# Reading a nanobody interface on a DUF465 protein

A methionine sits between two aspartates on one turn of helix, offering a greasy side chain amid negative charge. It marks the site studied here on a DUF465 domain-containing protein from Rhodobacterales. The binder is a 123-residue nanobody. All structures and binding effects described here come from computer prediction, not from experiments.

Target: MLVDDKKRKMDRTAVLQVELATMRQQHRDLDMAIDAIHETANPDMLTLQRLKRQKLAIKDEISRLEDEITPDIIA

Starting nanobody: QVQLQESGGGLVQAGDSLRLSCAASGRTFGIGLMGWFRQAPGKEREFVAASASFTIYADSVKGRFTISRNNAKNTVYLQMNSLKPEDTAVYYCVAITDLSDGDSPVRIFKYYWGQGTQVTVSS

Modelled complex:
């Protein structure tokens, strides 16, 4: 029973870290797309604004996952 | 260090479909994003679509164009349906690598561009 709980917690943390790595990759990919659109002389501002909002949402989700793995209240 | 070769452009009628392809060769390890920009005569280059861990579309092509990627072949595709005369442009493939140092807050992106493929949509 105690061994199963420890294994279950380690499996959960491993799943969260994979999800976190995925979100960090998505954040990097959004940075690349936003940067590429900014390189144009007359960028599509509607697309840019939408991508920037999506980037902020992913950053919030990254913070939530980071807190779940190592909560800020742990001293 | 990355070479891009577009294909699939041509002359079609309004309402027709075309499929563009872009194959990457060379040091393709580390390509994070592949996508398409276009430039119509007398206009600035504009974003069309990108594929990475997810897909992104310009609003003007959403619902008509579909981007897909075969990572094993380092190839990106743009399926263009319901083509309009306004879609007439040279279509450029782009590949972006992230050269950023993980210890630095500075993002450094390297861009590779193809030579372009002409798409002409007549009424």
């Amino acid at each position: 029973m105690l061994v199963d709980d420890k294994k279950r917690k380690m499996d959960r943390t491993a799943v969260l870290q994979v999800e976190l790595a995925t979100m960090r990759q998505q954040h990097r990919d959004l940075d690349m797309a936003i940067d590429a659109i900014h390189e144009t002389a007359n960028p599509d501002m509607l697309t840019l604004q939408r991508l920037k909002r999506q980037k902020l949402a992913i950053k919030d989700e990254i913070s939530r996952l980071e807190d779940e793995i190592t909560p800020d209240i742990i001293a | 260090q990355v070479q891009l070769q577009e294909s699939g452009g041509g002359l079609v009628q309004a309402g027709d479909s075309l499929r563009l392809s872009c194959a990457a060769s060379g040091r393709t390890f580390g390509i994070g994003l592949m996508g398409w920009f276009r430039q119509a005569p007398g206009k600035e280059r504009e974003f069309v679509a990108a594929s990475a861990s997810f897909t992104i579309y310009a609003d003007s092509v959403k619902g008509r164009f579909t981007i897909s990627r075969n990572n094993a072949k380092n190839t990106v595709y743009l399926q263009m349906n319901s083509l309009k005369p306004e879609d007439t442009a040279v279509y450029y493939c782009v590949a972006i690598t992230d050269l950023s140092d993980g210890d630095s807050p500075v993002r450094i992106f390297k861009y590779y561009w193809g030579q372009g493929t002409q798409v002409t949509v007549s009424s």

Residues are numbered sequentially along each chain, without an antibody numbering scheme. At the start, the binder's CDR1 and CDR3 loops meet target M32, CDR2 reaches from target Q26 and D29 across to R50, and framework F37 and F47 cover target I37. Every replacement is in the binder, and each mutant is built from and compared with the baseline, the best design so far.

## 1. Positions 54 and 59

Can F54G with D59P be regarded as beneficial for engaging the target?

Result: No, it is predicted to be very detrimental. In CDR2, F54 rests against target Q26 and L30, while D59 forms a salt bridge with target R50. Glycine removes the ring and proline the charge. The mutant has no reliable docked position, and either loss could be responsible.

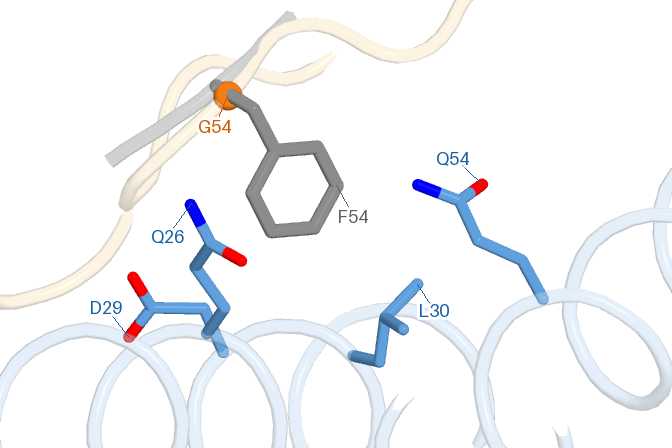
F54G is overlaid on the baseline pose near target Q26, D29 and L30, with the old side chain gray, the new one orange and target residues blue. In every panel, a dashed line is a polar contact in that particular model; the discussion ignores those that don't recur across predictions.

## 2. Positions 33 and 54

Does L33F with F54L improve binding?

Result: Yes, predicted binding improves. F33 in CDR1 keeps leucine's contacts with target M32 and A33 and also reaches D29. L54 still meets target Q26 and L30. Its neighbor S53 gains contact with target Q25 and Q26, including a hydrogen bond to the Q26 backbone, while binder R107 leaves the like-charged target R28. The smaller leucine may let CDR2 settle closer, but neither replacement is tested alone. Both enter the baseline.

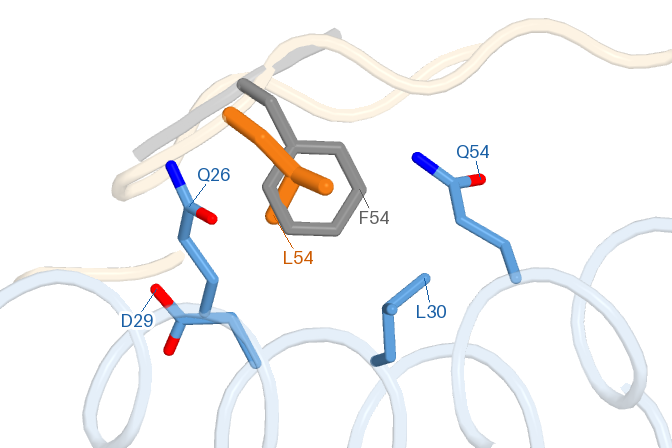
F54L is shown beside target Q26, D29 and L30.

## 3. Positions 52 and 54

Does the nanobody bind better with A52I and L54Y?

Result: No, it is expected to bind far worse. Both CDR2 positions keep their target partners, D29 for I52 and Q26 and L30 for Y54. However, binder S53 loses target Q25 and its hydrogen bond to Q26, and binder F33 loses target D29. Extra bulk on both sides of the serine may push the loop out of place.

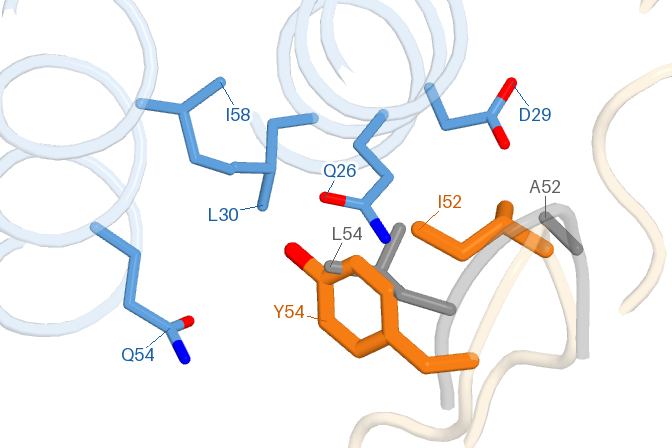
L54Y and A52I are shown near target Q26, D29 and L30.

## 4. Positions 33, 96 and 109

Would F33L, I96V and F109N make a stronger or weaker binder?

Result: Much weaker, by prediction. F33 and the CDR3 residues I96 and F109 all touch target M32. Each replacement is smaller, asparagine is also polar, and the complex becomes uncertain. Thinning the methionine's cover from several sides is a plausible cause, although leucine at 33 serves in the starting design.

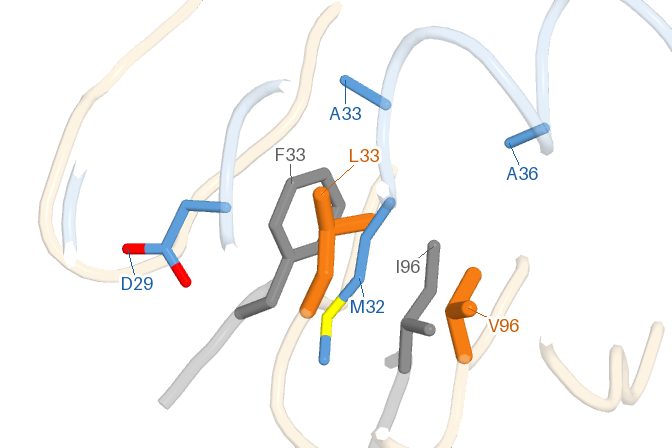
F33L and I96V are shown near target M32, A33 and A36.

## 5. Positions 59 and 96

Is D59G with I96L likely to hurt the interaction?

Result: Yes, it likely hurts a great deal, and no dependable pose is predicted. Baseline D59 has a backbone hydrogen bond with target T47 as well as its R50 salt bridge, which glycine cannot form. Leucine keeps isoleucine's size but offers target M32 a different shape. The effects cannot be separated.

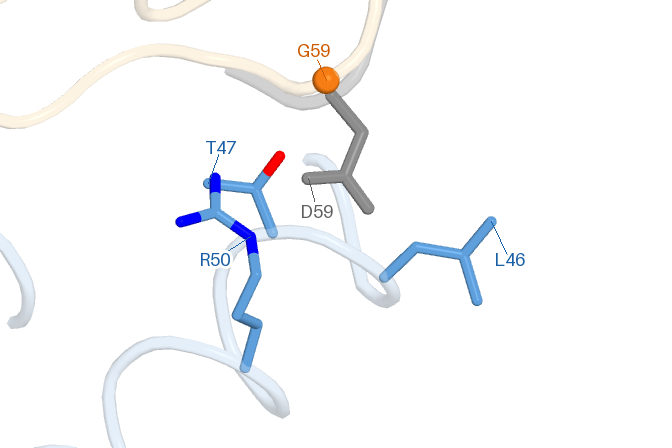
D59G is shown with target L46, T47 and R50.

## 6. Positions 53, 107 and 111

What do S53A, R107P and Y111F do to binding?

Result: They sharply weaken predicted binding, leaving the docking unresolved. S53 hydrogen-bonds to target Q26 and D29. In CDR3, R107 pairs with target D31, and Y111 hydrogen-bonds to target D35 and the A36 backbone. The mutant removes two hydroxyls and a positive charge, probably too much polar support to lose at once.

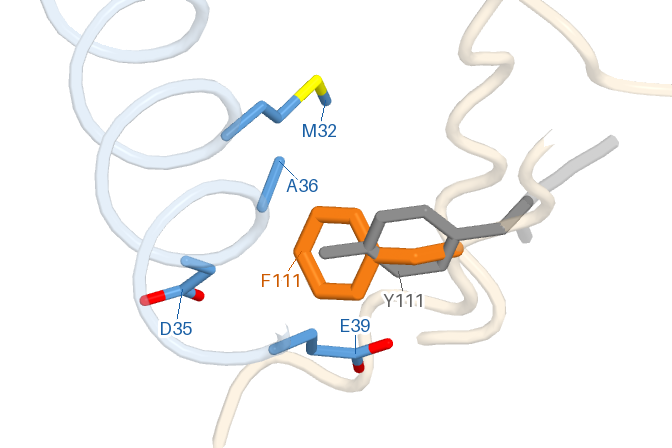
Y111F is shown beside target D35, A36 and E39.

## 7. Positions 33 and 107

Can F33A with R107L be considered beneficial?

Result: No, it is predicted to be strongly detrimental. Alanine gives up the ring lying over target D29, M32 and A33, and leucine cannot replace arginine's salt bridge to target D31. The mutant finds no convincing placement, and either change might explain that.

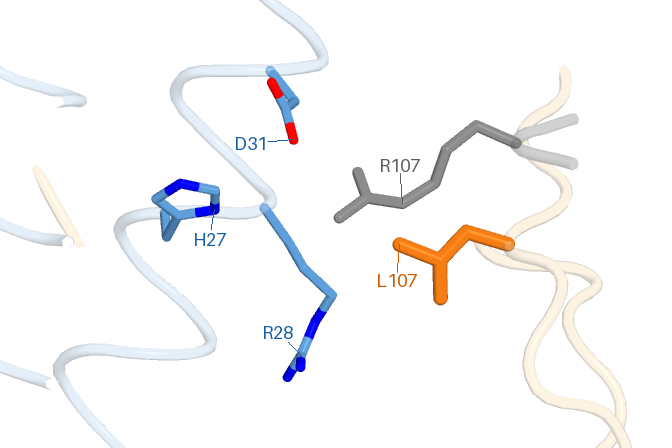
R107L is overlaid on the baseline pose near target H27, R28 and D31.

## 8. Positions 52 and 59

Does A52K with D59Q improve binding?

Result: No, computed binding is much worse, with no trustworthy pose. Lysine might seem a good partner for target D29, but it may not fit where the small A52 sits against that residue. Glutamine at 59 stays polar yet lacks the charge that attracts target R50.

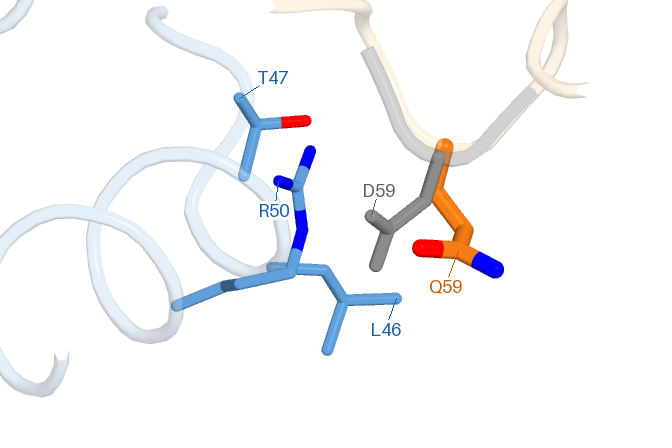
D59Q is shown with target L46, T47 and R50.

## 9. Positions 97 and 111

Does the nanobody bind better with T97I and Y111K?

Result: Yes, it is predicted to bind better. K111 trades tyrosine's hydrogen bonds for salt bridges with target D35 and E39, and still touches A36. A long, positive side chain plausibly suits this acidic stretch. Position 97 in CDR3 has no persistent target contact before or after, though an indirect contribution is possible. Both replacements carry forward.

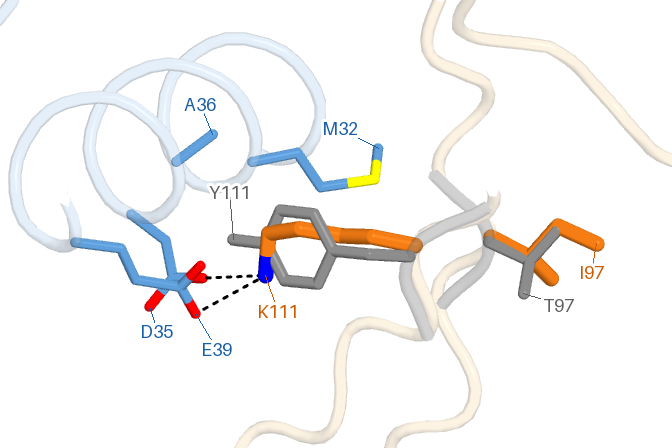
Y111K and T97I are shown with target D35, A36 and E39.

## 10. Positions 57 and 98

Would Y57I with D98R make a stronger or weaker binder?

Result: Weaker, according to the prediction. Position 57 in CDR2 keeps its backbone hydrogen bond to target R50. In CDR3, D98 touches target M32, whereas R98 loses that contact and lies near target R28, where repulsion is likely. Binder F109 also loses target D31, although binder F37 gains T40. Positive charge apparently does not suit every part of this helix.

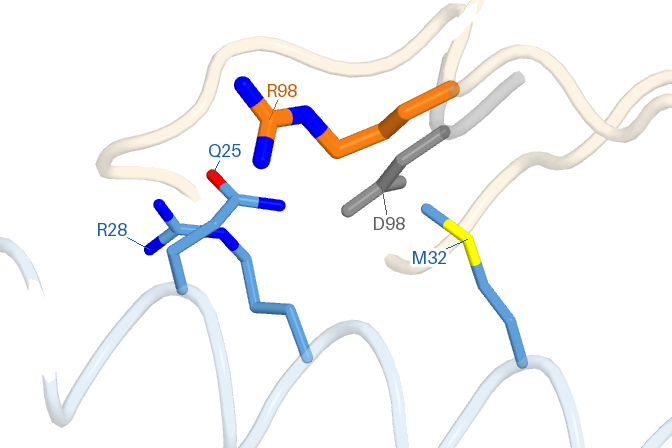
D98R is shown near target Q25, R28 and M32.

## 11. Positions 52 and 111

Is A52Y with K111M likely to hurt the interaction?

Result: Yes, the expected damage is severe, and the nanobody cannot be placed reliably. Methionine has roughly lysine's reach but no charge for target D35 and E39. Tyrosine may also crowd target D29, where alanine fits.

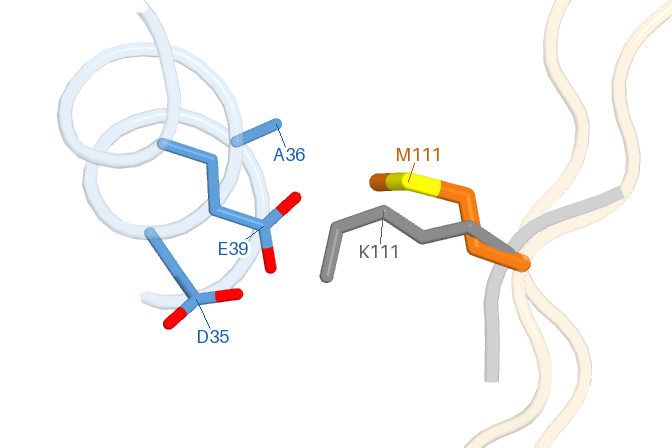
K111M is overlaid on the baseline pose beside target D35, A36 and E39.

## 12. Positions 33 and 52

What do F33P and A52G do to binding?

Result: Nothing notable; predicted binding holds steady, and the baseline is kept. P33 retains target D29 and M32 but loses A33, while G52 only grazes D29. Elsewhere, binder F37 gains target T40, binder K111 nestles against D35, and binder D59 loses target L46. These shifts may offset one another, and smaller residues seem tolerable in this pairing.

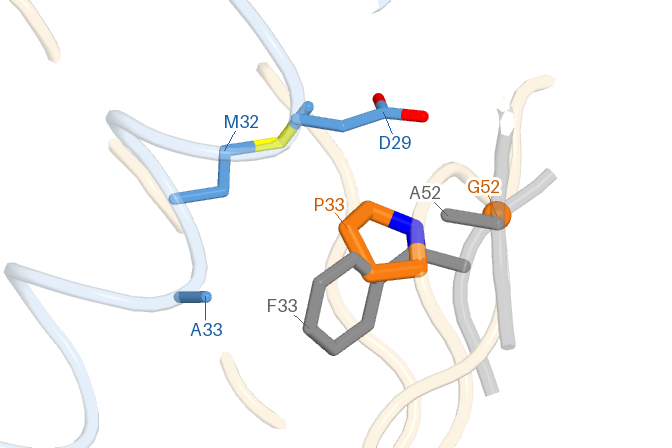
F33P and A52G are shown beside target D29, M32 and A33.

## 13. Positions 53 and 58

Can S53R with A58F be regarded as beneficial?

Result: No, the modelled effect is highly detrimental, with no settled pose. Arginine could in principle pair with target D29, but probably cannot copy serine's short hydrogen bonds to D29 and Q26. A58 in CDR2 only brushes target D44, T47 and R50, and phenylalanine may be too large there.

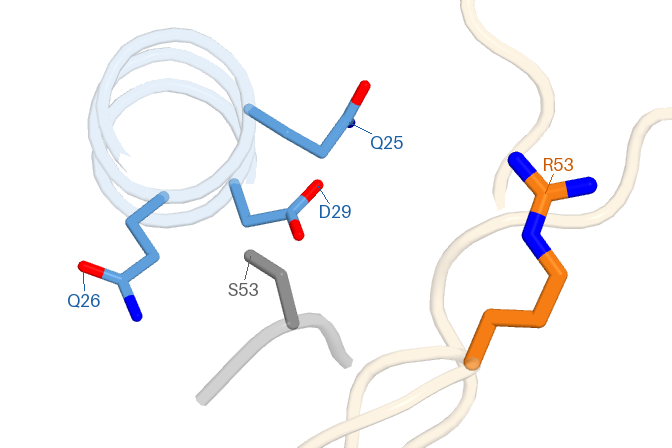
S53R is overlaid on the baseline pose near target Q25, Q26 and D29.

## 14. Positions 57, 98 and 109

Do Y57F, D98G and F109L improve binding?

Result: No, they make predicted binding worse. F57 keeps the backbone hydrogen bond to target R50, but G98 hardly reaches target M32. L109 holds M32 while giving up phenylalanine's contacts with target D31 and D35, and binder R107 loses its D31 salt bridge. Binder F37 gains target T40, which apparently cannot make up for the looser CDR3.

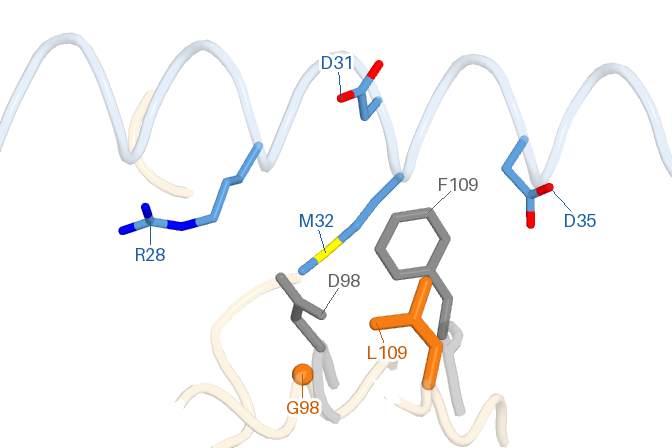
F109L and D98G are shown near target D31, M32 and D35.

## 15. Positions 33, 56 and 109

Does the nanobody bind better with F33L, I56M and F109R?

Result: Yes, the prediction is better. R109 loses target D35 but still lies along D31 and M32, and adds a salt bridge to D31. Arginine can supply both a hydrocarbon stem and a charged tip. In CDR2, M56 keeps target L30 and L51 and extends to A33. L33 gives up target D29, and binder F37 gains T40. All three replacements join the baseline, their separate contributions unknown.

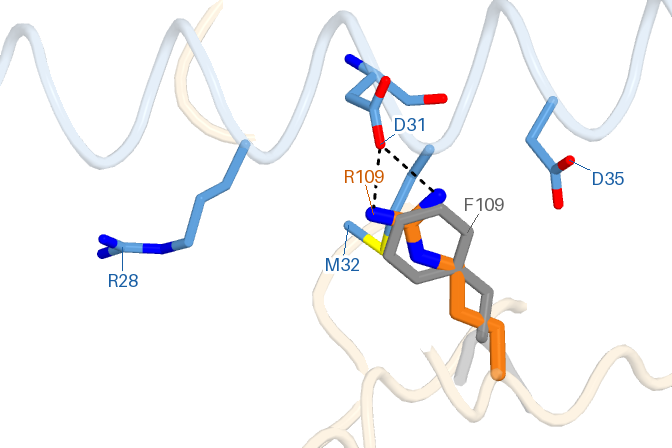
F109R is shown beside target D31, M32 and D35.

## 16. Positions 96 and 98

Would I96S with D98N make a stronger or weaker binder?

Result: It is predicted to be much weaker. S96 still touches target M32, but offers less nonpolar surface than isoleucine. N98 has no lasting target contact, so aspartate's contact with M32 is gone. Poorer cover for the methionine is a reasonable explanation, and the lost charge near target R28 may matter too.

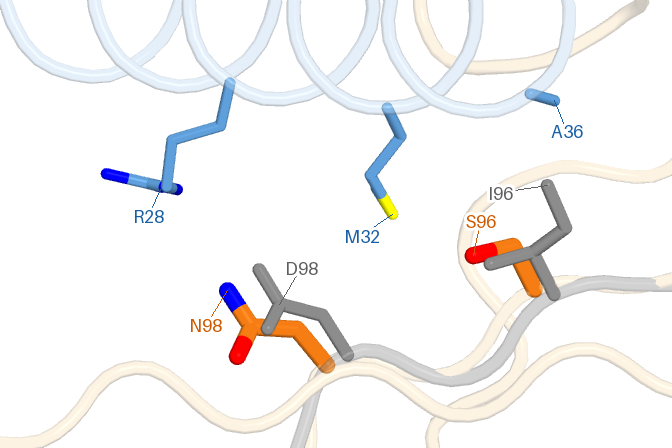
I96S and D98N are shown near target R28, M32 and A36.

## 17. Positions 54 and 96

Is L54Y with I96V likely to hurt the interaction?

Result: Yes, a large loss is predicted. Y54 keeps target Q26 but loses L30, and the shorter V96 still meets target M32. As in mutant 3, tyrosine at 54 coincides with loss of the hydrogen bond from binder S53 to the target Q26 backbone. That casts suspicion on the tyrosine without clearing the valine.

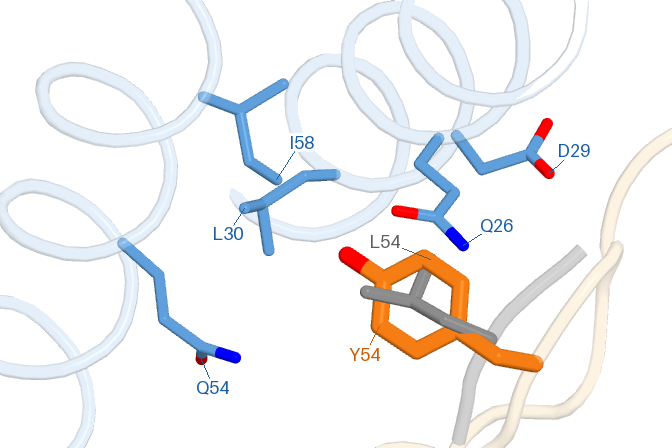
L54Y is shown beside target Q26, D29 and L30.

## 18. Positions 33, 54 and 59

What do L33M, L54T and D59W do to binding?

Result: They greatly weaken computed binding. M33 adds contact with target D29, but T54 leaves Q26 and L30 and only skims D29. Binder S53 again loses its hydrogen bond to Q26. W59 keeps the backbone bond with target T47 but loses L46 and the R50 salt bridge. CDR2 appears to lose its grip at both ends.

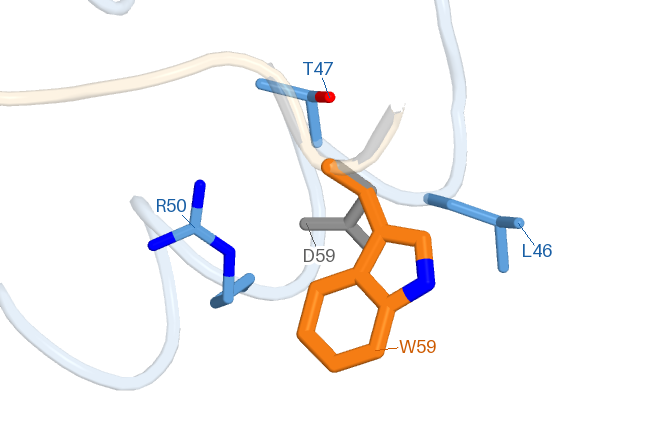
D59W is shown with target L46, T47 and R50.

## 19. Positions 53 and 96

Can S53P with I96Y be considered beneficial?

Result: No, it is predicted to be very detrimental, and no credible complex emerges. Proline lacks both the hydroxyl and the backbone NH that serine can offer around target Q26 and D29. Tyrosine may overfill isoleucine's place against target M32.

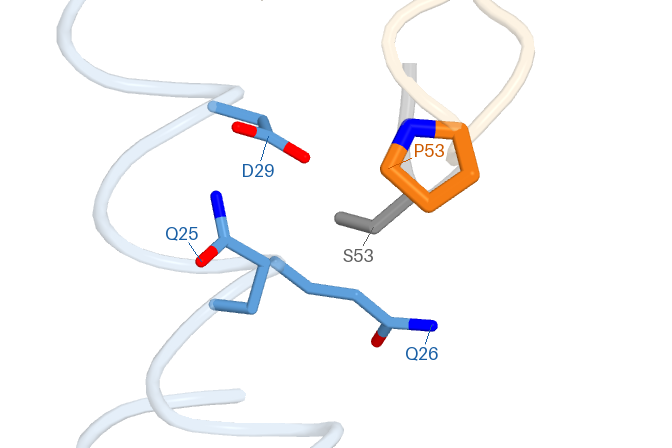
S53P is shown near target Q25, Q26 and D29.

## What this target wants from a binder

Mutant 15 is the best design overall, with a confidently modelled interface and predicted binding far better than at the start. It carries F54L, I56M, T97I, F109R and Y111K, with position 33 back to leucine.

Final nanobody: QVQLQESGGGLVQAGDSLRLSCAASGRTFGIGLMGWFRQAPGKEREFVAASASLTMYADSVKGRFTISRNNAKNTVYLQMNSLKPEDTAVYYCVAIIDLSDGDSPVRIRKKYWGQGTQVTVSS

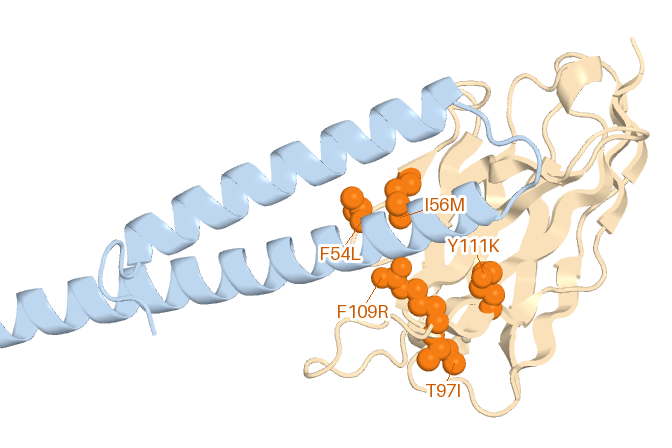
The final complex shows the target in pale blue, the binder in pale orange, and side chains that differ from the start as orange spheres.

Every mutant combines replacements, so preferences at single positions are inferences. The predictions favor nonpolar cover for target M32 from binder L33 and I96, supported by D98 and the stem of R109. Binder M56 meets target L30, A33 and L51, while F37 and F47, never varied, cover I37.

Around this core, they favor matched charges: binder R107 and R109 at target D31, binder K111 at target E39, and binder D59 at target R50. In CDR2 they favor a small residue at 52, serine at 53 for hydrogen bonds to target Q26 and D29, and leucine at 54 against Q26 and L30.

The predictions argue against bulk at binder position 52, tyrosine or small residues at 54, and positive charge at 98 near target R28. Every mutant replacing S53, D59 or I96 is predicted to bind far worse, so those residues are best left in place.